# A minibinder against a PPOX class F420-dependent oxidoreductase

The starting design was a 66-residue minibinder that lay with its second helix across the target, a PPOX class F420-dependent oxidoreductase from Chloroflexota. All structures and outcomes here were computed, not measured, with each change in binding judged from a model's assessment of the predicted interface.

Target sequence: MRHIAGKLPTKEKLPMSAEINDNLKDLLERPLIVAFATSNPDGQPQVTPVWASLEGEQVWINSAVGRRKDRNIRANPKVTVLVIDPENAFHWAEIRGEVVEFDESDAALAHINKLSGMYAGNDDYYAWNPEGRGKEQRVIYKIQPTRVNGM

Starting binder sequence: MSDREKREEAMEEMMAEVEELLAEARKIDGKSKKGRKKAKKLRKEAFKLIFMVAELRAEMEDKDDR

Predicted starting complex, target first:
């Protein structure tokens, strides 16, 4: 009884979740650079180029714990992803979403290695500095889309 | 060597290789069908390195951002 209230949302919260249209999924399955927007504490948008993957209905982005974007997301999990087809500027997707999970397990290292294979052709992300392995904590931001726009 | 210095050195080495690949591609492109095909492959290899350099640079900038 203590979690039921007449004005509180229930199953109707499902419309806040969005699916990525089939015609836009190629933009996240190809190794395209993604613009990733987070909010700084002072309200200044931070936008950085990142690698991303489509995992089921989620967009996954990889970073290291303690970066500016990491601190931004932990303070405000609302994020935006924009990707534009470099071969057709009329083909693009804006995905507004919320980070619903921070995965700092060994899966985060596996994920950055997967991205490295997709984007750079080398599935060992730390090959450039093998002695740096384990010197930072990787994290997956698992982004649930809440609104999708594009063509 | 610090993390920043190692990252910068790796980016410099990768960009030097990019310049070599692109220079070779320019030299052989447009000379024959075989040359044009190899030039495309060299540019593709260069872009893979550029993607990695871009990632390392973005990580360094984000790490330094206050």
């Amino acid at each position: 009884m203590r979690h039921i209230a007449g004005k509180l949302p229930t199953k109707e919260k499902l419309p806040m979740s969005a699916e990525i249209n089939d015609n836009l999924k190629d933009l996240l399955e190809r190794p395209l650079i993604v613009a990733f927007a987070t909010s700084n504490p002072d309200g200044q948008p931070q936008v950085t180029p990142v690698w991303a993957s489509l995992e089921g209905e989620q967009v996954w982005i990889n970073s290291a714990v303690g970066r500016r974007k990491d601190r931004n997301i932990r303070a405000n999990p609302k994020v935006t992803v924009l990707v534009i087809d470099p071969e057709n500027a009329f083909h693009w997707a804006e995905i507004r979403g919320e980070v619903v999970e921070f995965d700092e397990s060994d899966a985060a290292l596996a994920h950055i290695n997967k991205l490295s294979g997709m984007y750079a052709g080398n599935d060992d992300y730390y090959a450039w500095n093998p002695e740096g392995r384990g010197k930072e904590q990787r994290v997956i931001y698992k982004i649930q889309p809440t609104r999708v726009n594009g063509m | 060597m610090s993390d920043r210095e190692k990252r910068e050195e790796a980016m410099e080495e990768m960009m030097a290789e990019v310049e070599e690949l692109l220079a070779e591609a320019r030299k052989i492109d447009g000379k024959s069908k075989k040359g044009r095909k190899k030039a495309k492959k060299l540019r593709k290899e260069a872009f893979k390195l550029i993607f990695m350099v871009a990632e390392l640079r973005a990580e360094m900038e984000d790490k330094d951002d206050r």

On helix 2, the binder's Lys48, Phe51, Met52, Glu55 and Leu56 covered a largely nonpolar target patch made of Ile33, Trp51, Tyr119, Ala120, Tyr125 and Trp128. Farther along, Glu59 formed salt bridges with the target's Arg67 and Arg138, and Asp62 with its Lys69. The binder's tail ran past target Arg68, while Arg7 and Ala10 on helix 1 rested against target Trp128. Each design below was made from, and compared with, the best so far, called the current lead.

## 1. K27R

K27R scored level with the starting design, which remained the current lead. Neither lysine nor arginine at this helix 1 position made lasting contact with the target, and the substitution kept the positive charge.

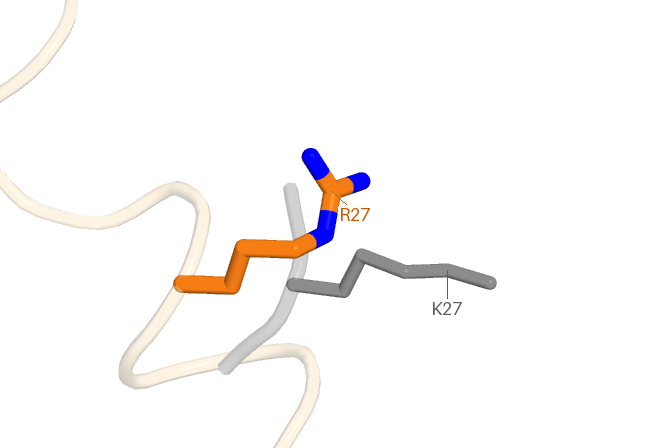
K27R, with no target residue near enough to draw; close-ups show the old side chain in gray, the new in orange and target residues in blue. Dashes in these pictures mark polar contacts in a single prediction; the text counts only contacts that most of the models share.

## 2. E59Q

The calculation disfavored E59Q. Glutamine has nearly the shape of glutamate but lacks the charge that paired with target Arg67 and Arg138. The variant could not be placed reliably, so the lost salt bridges were a likely explanation rather than a modelled one.

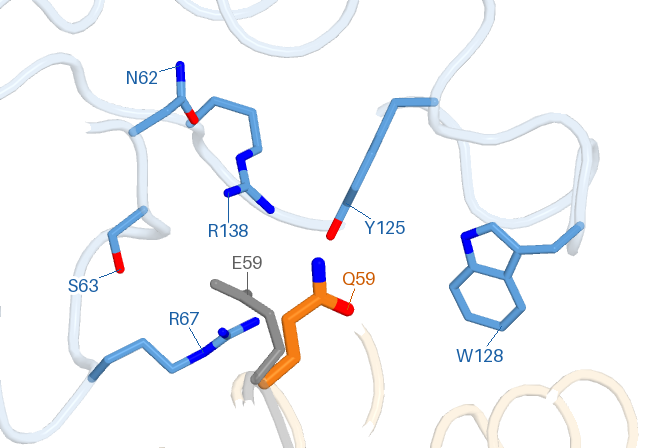
E59Q overlaid on the earlier pose, near target Arg67, Tyr125 and Arg138.

## 3. A10L/E55D

A10L/E55D scored about the same as the current lead and was not kept. Binder Ala10 had touched target Trp128, while Glu55 had lain against Trp51 and hydrogen-bonded to Tyr125. One side chain grew and the other shortened, but the uncertain binding mode left their effects unresolved.

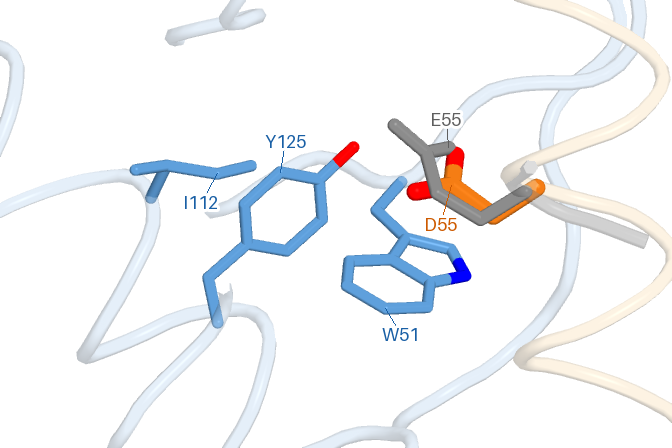
E55D overlaid on the earlier pose, beside target Trp51, Ile112 and Tyr125.

## 4. R66W

R66W scored below the current lead. The binder's terminal arginine had made a backbone hydrogen bond with target Arg68. Tryptophan could in principle do the same, so its bulky ring may have suited this polar edge poorly, though there was no dependable pose to confirm it.

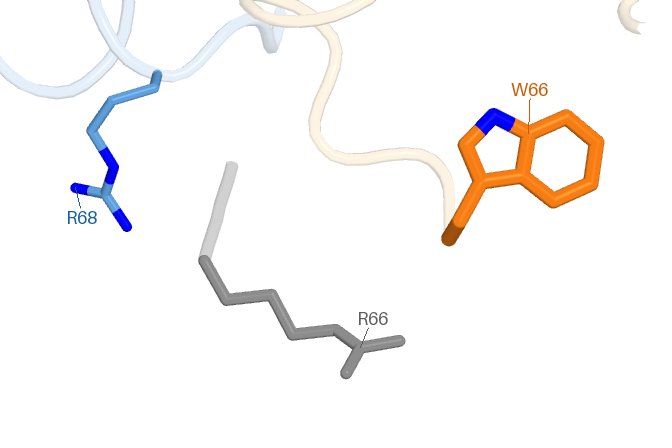
R66W overlaid on the earlier pose, next to target Arg68.

## 5. R7A/M52V

R7A/M52V was disfavored. Binder Arg7 had leaned on target Trp128, and Met52 had reached among Trp51, Ala120, Tyr125 and Trp128. Both replacements were shorter and may have left that surface uncovered, but the placement was uncertain and neither was tested alone.

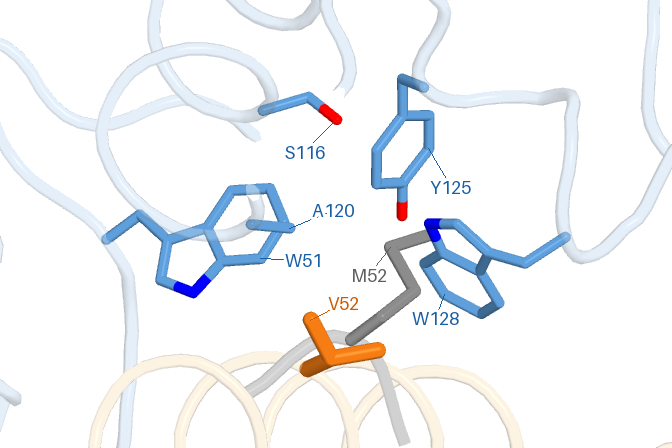
M52V with target Trp51, Ala120, Tyr125 and Trp128.

## 6. K48Q/A54I

K48Q/A54I scored above the starting design and became the current lead. Binder Gln48 touched target Ala120 just as lysine had. Ile54 reached target Ile33 and Pro49, where alanine had made no consistent contact. Around target Trp128, binder Leu49 came into contact as Arg7 and Leu56 drew away. The new nonpolar packing at position 54 was a plausible source of the gain, but the two substitutions were not separated.

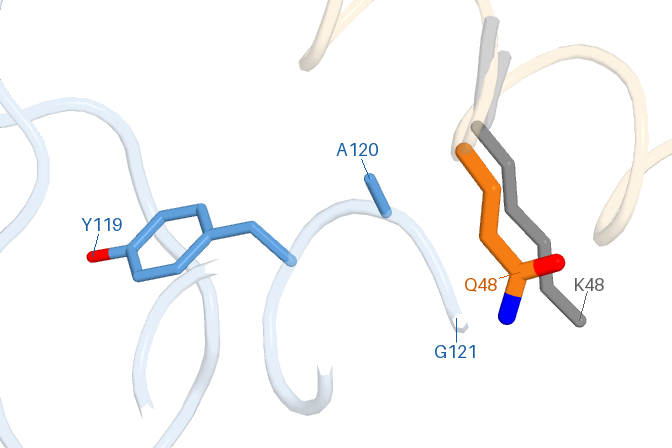
K48Q beside target Tyr119, Ala120 and Gly121.

## 7. F51N

The calculation strongly favored F51N, and it was carried forward. Binder Phe51 had lain against target Ile33 and Tyr119. Asparagine gave up Ile33 but stayed against Tyr119, hydrogen-bonded to that residue's backbone, and made a backbone hydrogen bond with target Trp51. Elsewhere, binder Asp62 gained a salt bridge to Arg67, and Asp65 a hydrogen bond to Gln46.

Although the site looked hydrophobic, it offered hydrogen-bonding partners that a phenyl ring could not satisfy. A small amide probably fitted it better for that reason.

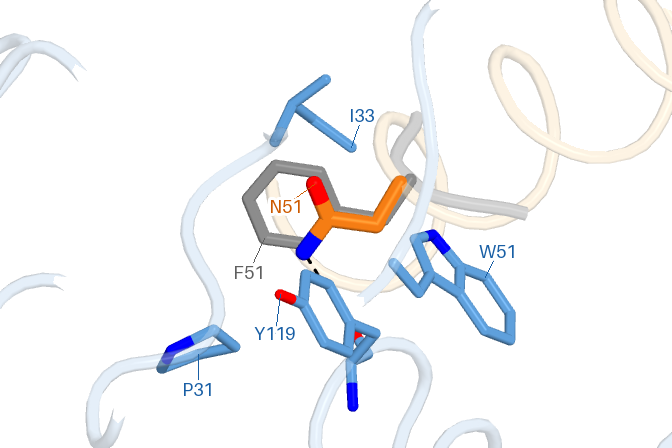
F51N among target Pro31, Ile33, Trp51 and Tyr119.

## 8. L56F/D65Q

L56F/D65Q fell below the current lead. Binder Leu56 had sat against target Trp128, whereas phenylalanine only grazed Trp128 and Asn129. In the tail, Gln65 stayed on target Arg68 but lost aspartate's hydrogen bond to Gln46. Binder Asp62 picked up Gln46 and lost its Arg67 salt bridge. Either looser packing or the missing negative charge could have been responsible.

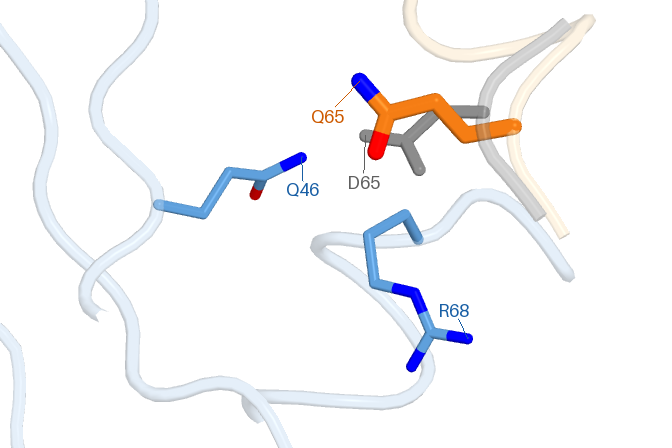
D65Q near target Gln46 and Arg68.

## 9. A58T/E59K

The calculation also disfavored A58T/E59K. Binder Thr58 added contact with target Thr48 and a hydrogen bond to the backbone of Pro49, which alanine had only brushed. Lys59 hydrogen-bonded to target Asn129, but it gave up the salt bridges to Arg67 and Arg138 and put a positive charge beside Arg67. Given the result for E59Q, the charge reversal was the likelier cause.

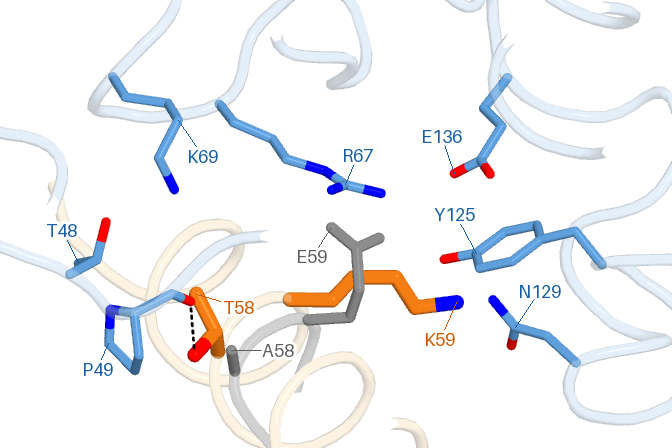
A58T/E59K with target Thr48, Pro49, Arg67 and Asn129.

## 10. R66N

R66N left the score essentially unchanged and was not adopted. Asparagine kept the backbone hydrogen bonds that the binder's terminal arginine made with target Arg68 and Arg71. This position apparently did not need a long, charged side chain, even though tryptophan had fared poorly there.

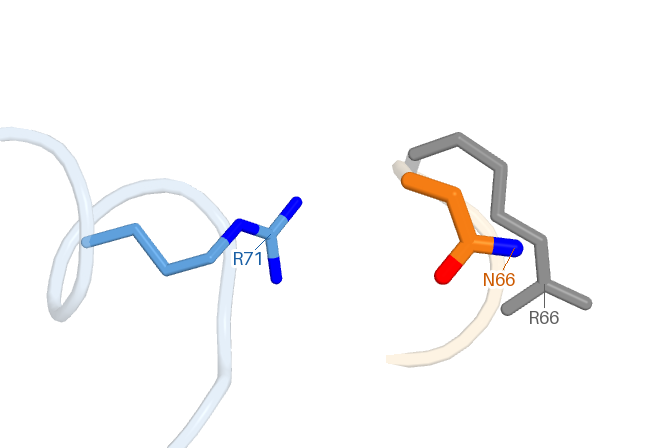
R66N next to target Arg71.

## 11. R7Q

R7Q was neither favored nor disfavored, and the current lead stood. Binder Arg7 had by now formed a salt bridge with target Glu131, while glutamine made only slight contact with Asn129. That peripheral ion pair seemed to contribute little, as is common for charges exposed to water.

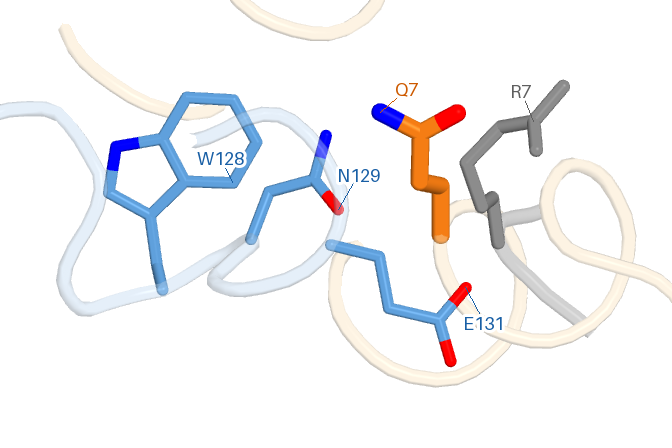
R7Q near target Trp128, Asn129 and Glu131.

## 12. A58I

A58I scored below the current lead. Isoleucine pressed more fully against target Pro49 than alanine had, but binder Asp62 lost its salt bridge to Arg67. A branched side chain in the middle of helix 2 may have disturbed how the helix settled, which would also fit the earlier design containing Thr58.

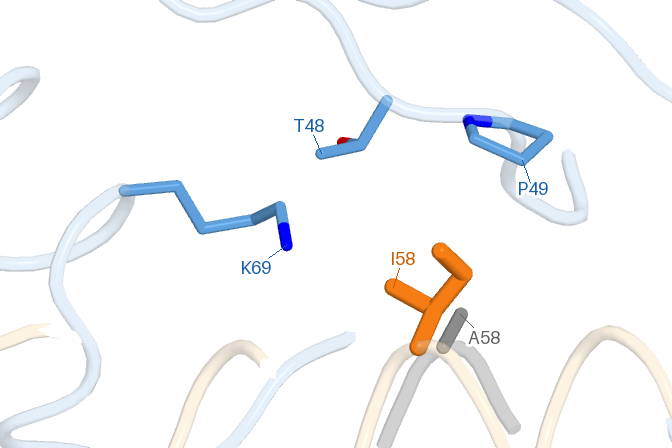
A58I beside target Thr48, Pro49 and Lys69.

## 13. Q48R/K63E

Q48R/K63E was disfavored by the calculation. Binder Arg48 extended the contact with target Ala120 to Gly121. Glu63 replaced a like-charge approach to target Arg67 with a salt bridge, but came close to the negative Glu136. That repulsion may have offset the new pairing, though the contacts did not clearly explain the decline or assign it to one substitution.

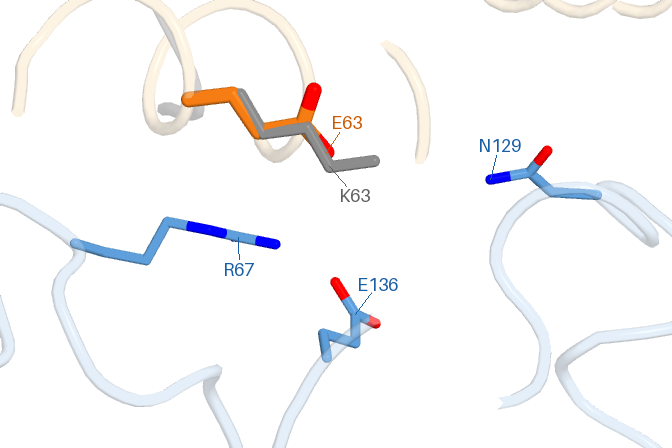
K63E with target Arg67, Asn129 and Glu136.

## 14. Q48I

Q48I scored far below the current lead. Isoleucine still touched target Ala120, and the losses appeared elsewhere: binder Met14 left Trp128, Asp62 lost its salt bridge to Arg67, and Asp65 its hydrogen bond to Gln46. A rigid, branched side chain at this end of the interface may have shifted the whole binder, but the local contacts did not account for so large a drop.

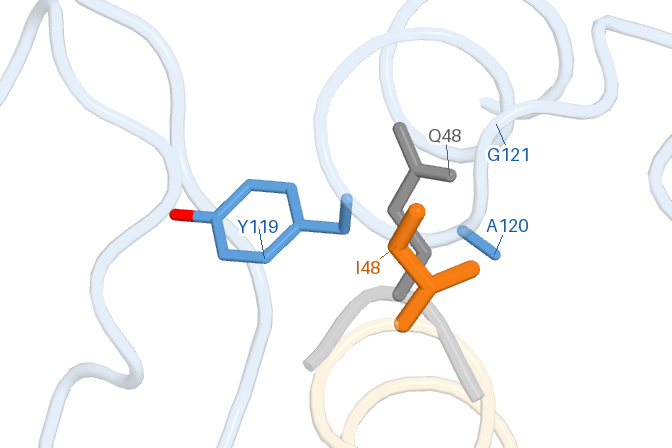
Q48I beside target Tyr119, Ala120 and Gly121.

## 15. R7N

With R7N the score stayed about where it was, and arginine was retained. Asparagine lost the salt bridge to target Glu131 and only skimmed Trp128 and Asn129. The result matched R7Q and again suggested that the binder did not depend on this charge.

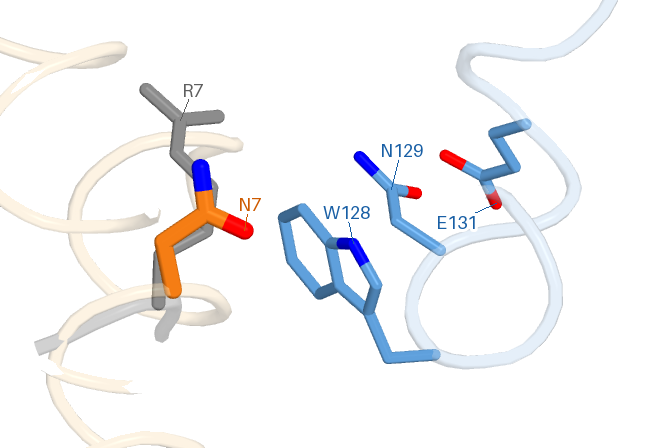
R7N near target Trp128, Asn129 and Glu131.

## 16. E55F

E55F was favored and became the current lead. Binder Glu55 had lain against target Trp51 and Tyr125, with a hydrogen bond to the tyrosine. Phenylalanine sacrificed that bond, kept both ring contacts and reached Val50 and Ile112 as well. Binder Asp62 meanwhile moved from target Arg67 toward Gln46 and Arg68. An aromatic ring probably filled this nonpolar pocket better, without the cost of stripping water from a carboxylate.

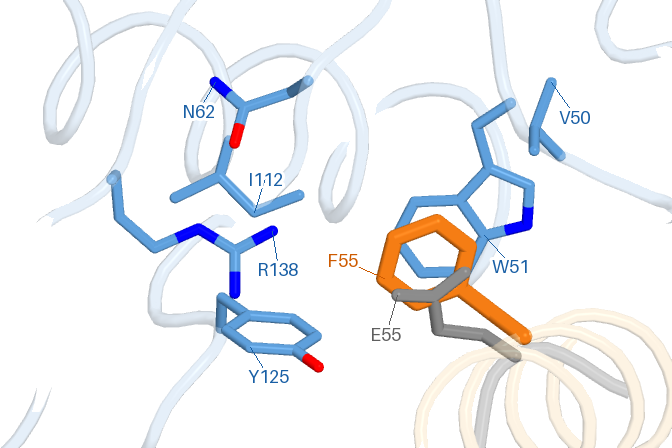
E55F among target Val50, Trp51, Ile112 and Tyr125.

## 17. L56P/A58K

The calculation heavily disfavored L56P/A58K. Binder Leu56 had contacted target Tyr125 and Trp128, and Ala58 had rested on Pro49. Proline tends to break a helix, and lysine brought length and charge to a position where isoleucine had already scored poorly. Either could have been disruptive, and no trustworthy pose emerged to distinguish them.

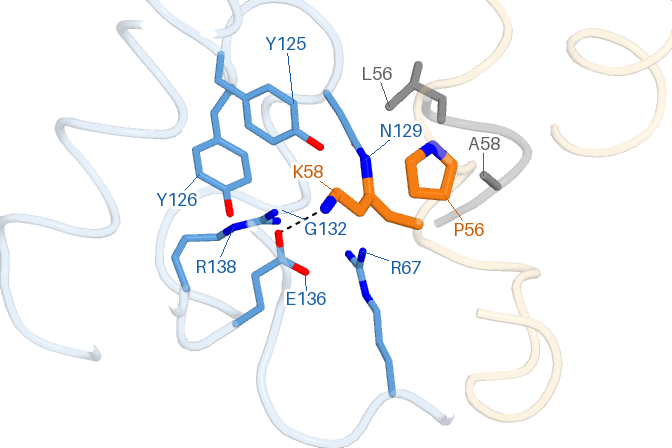
L56P/A58K with nearby target residues including Arg67, Tyr125, Asn129 and Arg138.

## 18. D65K

D65K scored below the current lead. Binder Asp65 had lain against target Arg68 and made a backbone hydrogen bond with Arg71, whereas lysine only brushed Gln46 and Arg68. New helix 1 contacts with target Glu131 and Lys135 did not make up the difference. This basic stretch of the target probably preferred an acidic partner, consistent with the design containing Gln65.

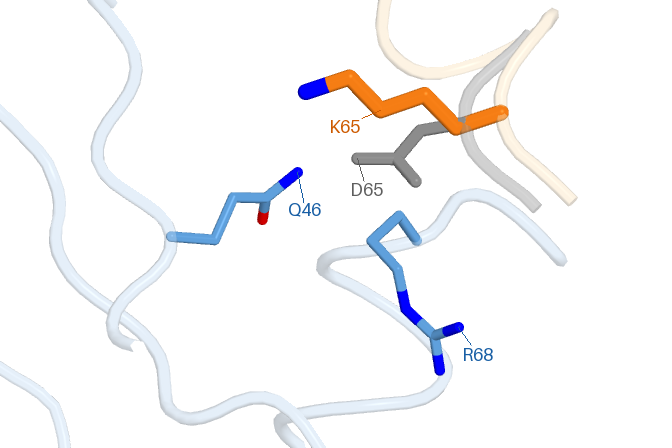
D65K near target Gln46 and Arg68.

## 19. M52K/L56F

M52K/L56F was disfavored. Binder Lys52 kept target Ala120 and reached Trp128, but lost methionine's contacts with Trp51 and Tyr125. Phe56 touched Asn129 in place of Tyr125 and Trp128. Both side chains thus withdrew from Tyr125, and poorer coverage of the aromatic patch was a reasonable explanation, although their shares were unknown.

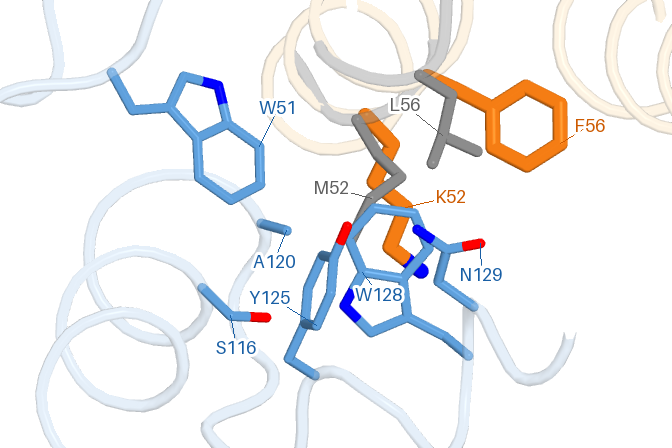
M52K/L56F with target Trp51, Ala120, Tyr125, Trp128 and Asn129.

## The final design and what the target wants

The best design was the one from step 16, carrying K48Q/F51N/A54I/E55F. It scored far above the starting design, and its interface was predicted with confidence.

Final binder sequence: MSDREKREEAMEEMMAEVEELLAEARKIDGKSKKGRKKAKKLRKEAFQLINMVIFLRAEMEDKDDR

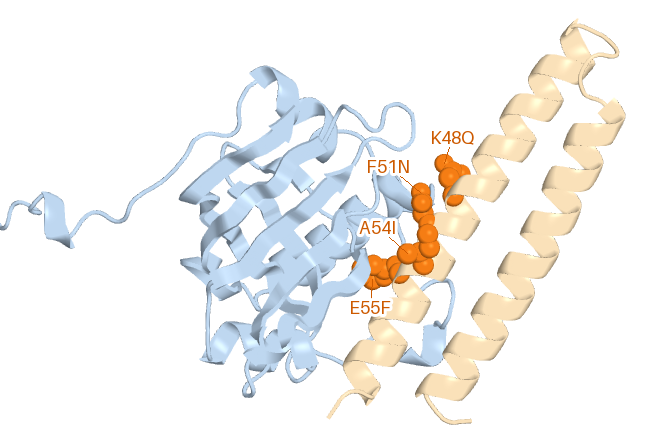
The final complex, with the target in pale blue, the binder in pale orange and the side chains changed from the start as orange spheres.

The predictions favored a binder whose second helix matched the target's chemistry position by position. The clearest preferences were a small hydrogen-bonding amide at 51, facing target Trp51 and the Tyr119 backbone, and an aromatic ring at 55, in the pocket of Val50, Trp51, Ile112 and Tyr125. Nonpolar Met52, Ile54 and Leu56 completed the core, and Gln48 sat at its edge, though these were only introduced or replaced in pairs, apart from the poorly scoring Q48I. Alanine was preferred at 58, against target Pro49.

Toward the tail, the predictions favored acidic side chains: Glu59 for target Arg67 and Arg138, and Asp65 beside Arg68. Asp62, never varied, paired with target Lys69. Positions 7, 27 and 66 accepted the polar replacements tried singly, with no gain.

The calculations argued against removing the negative charge at 59, or placing lysine at 65, isoleucine at 48 or 58, or tryptophan at 66. On the weaker evidence of paired substitutions, they also discouraged a short or charged residue at 52, and phenylalanine or proline at 56.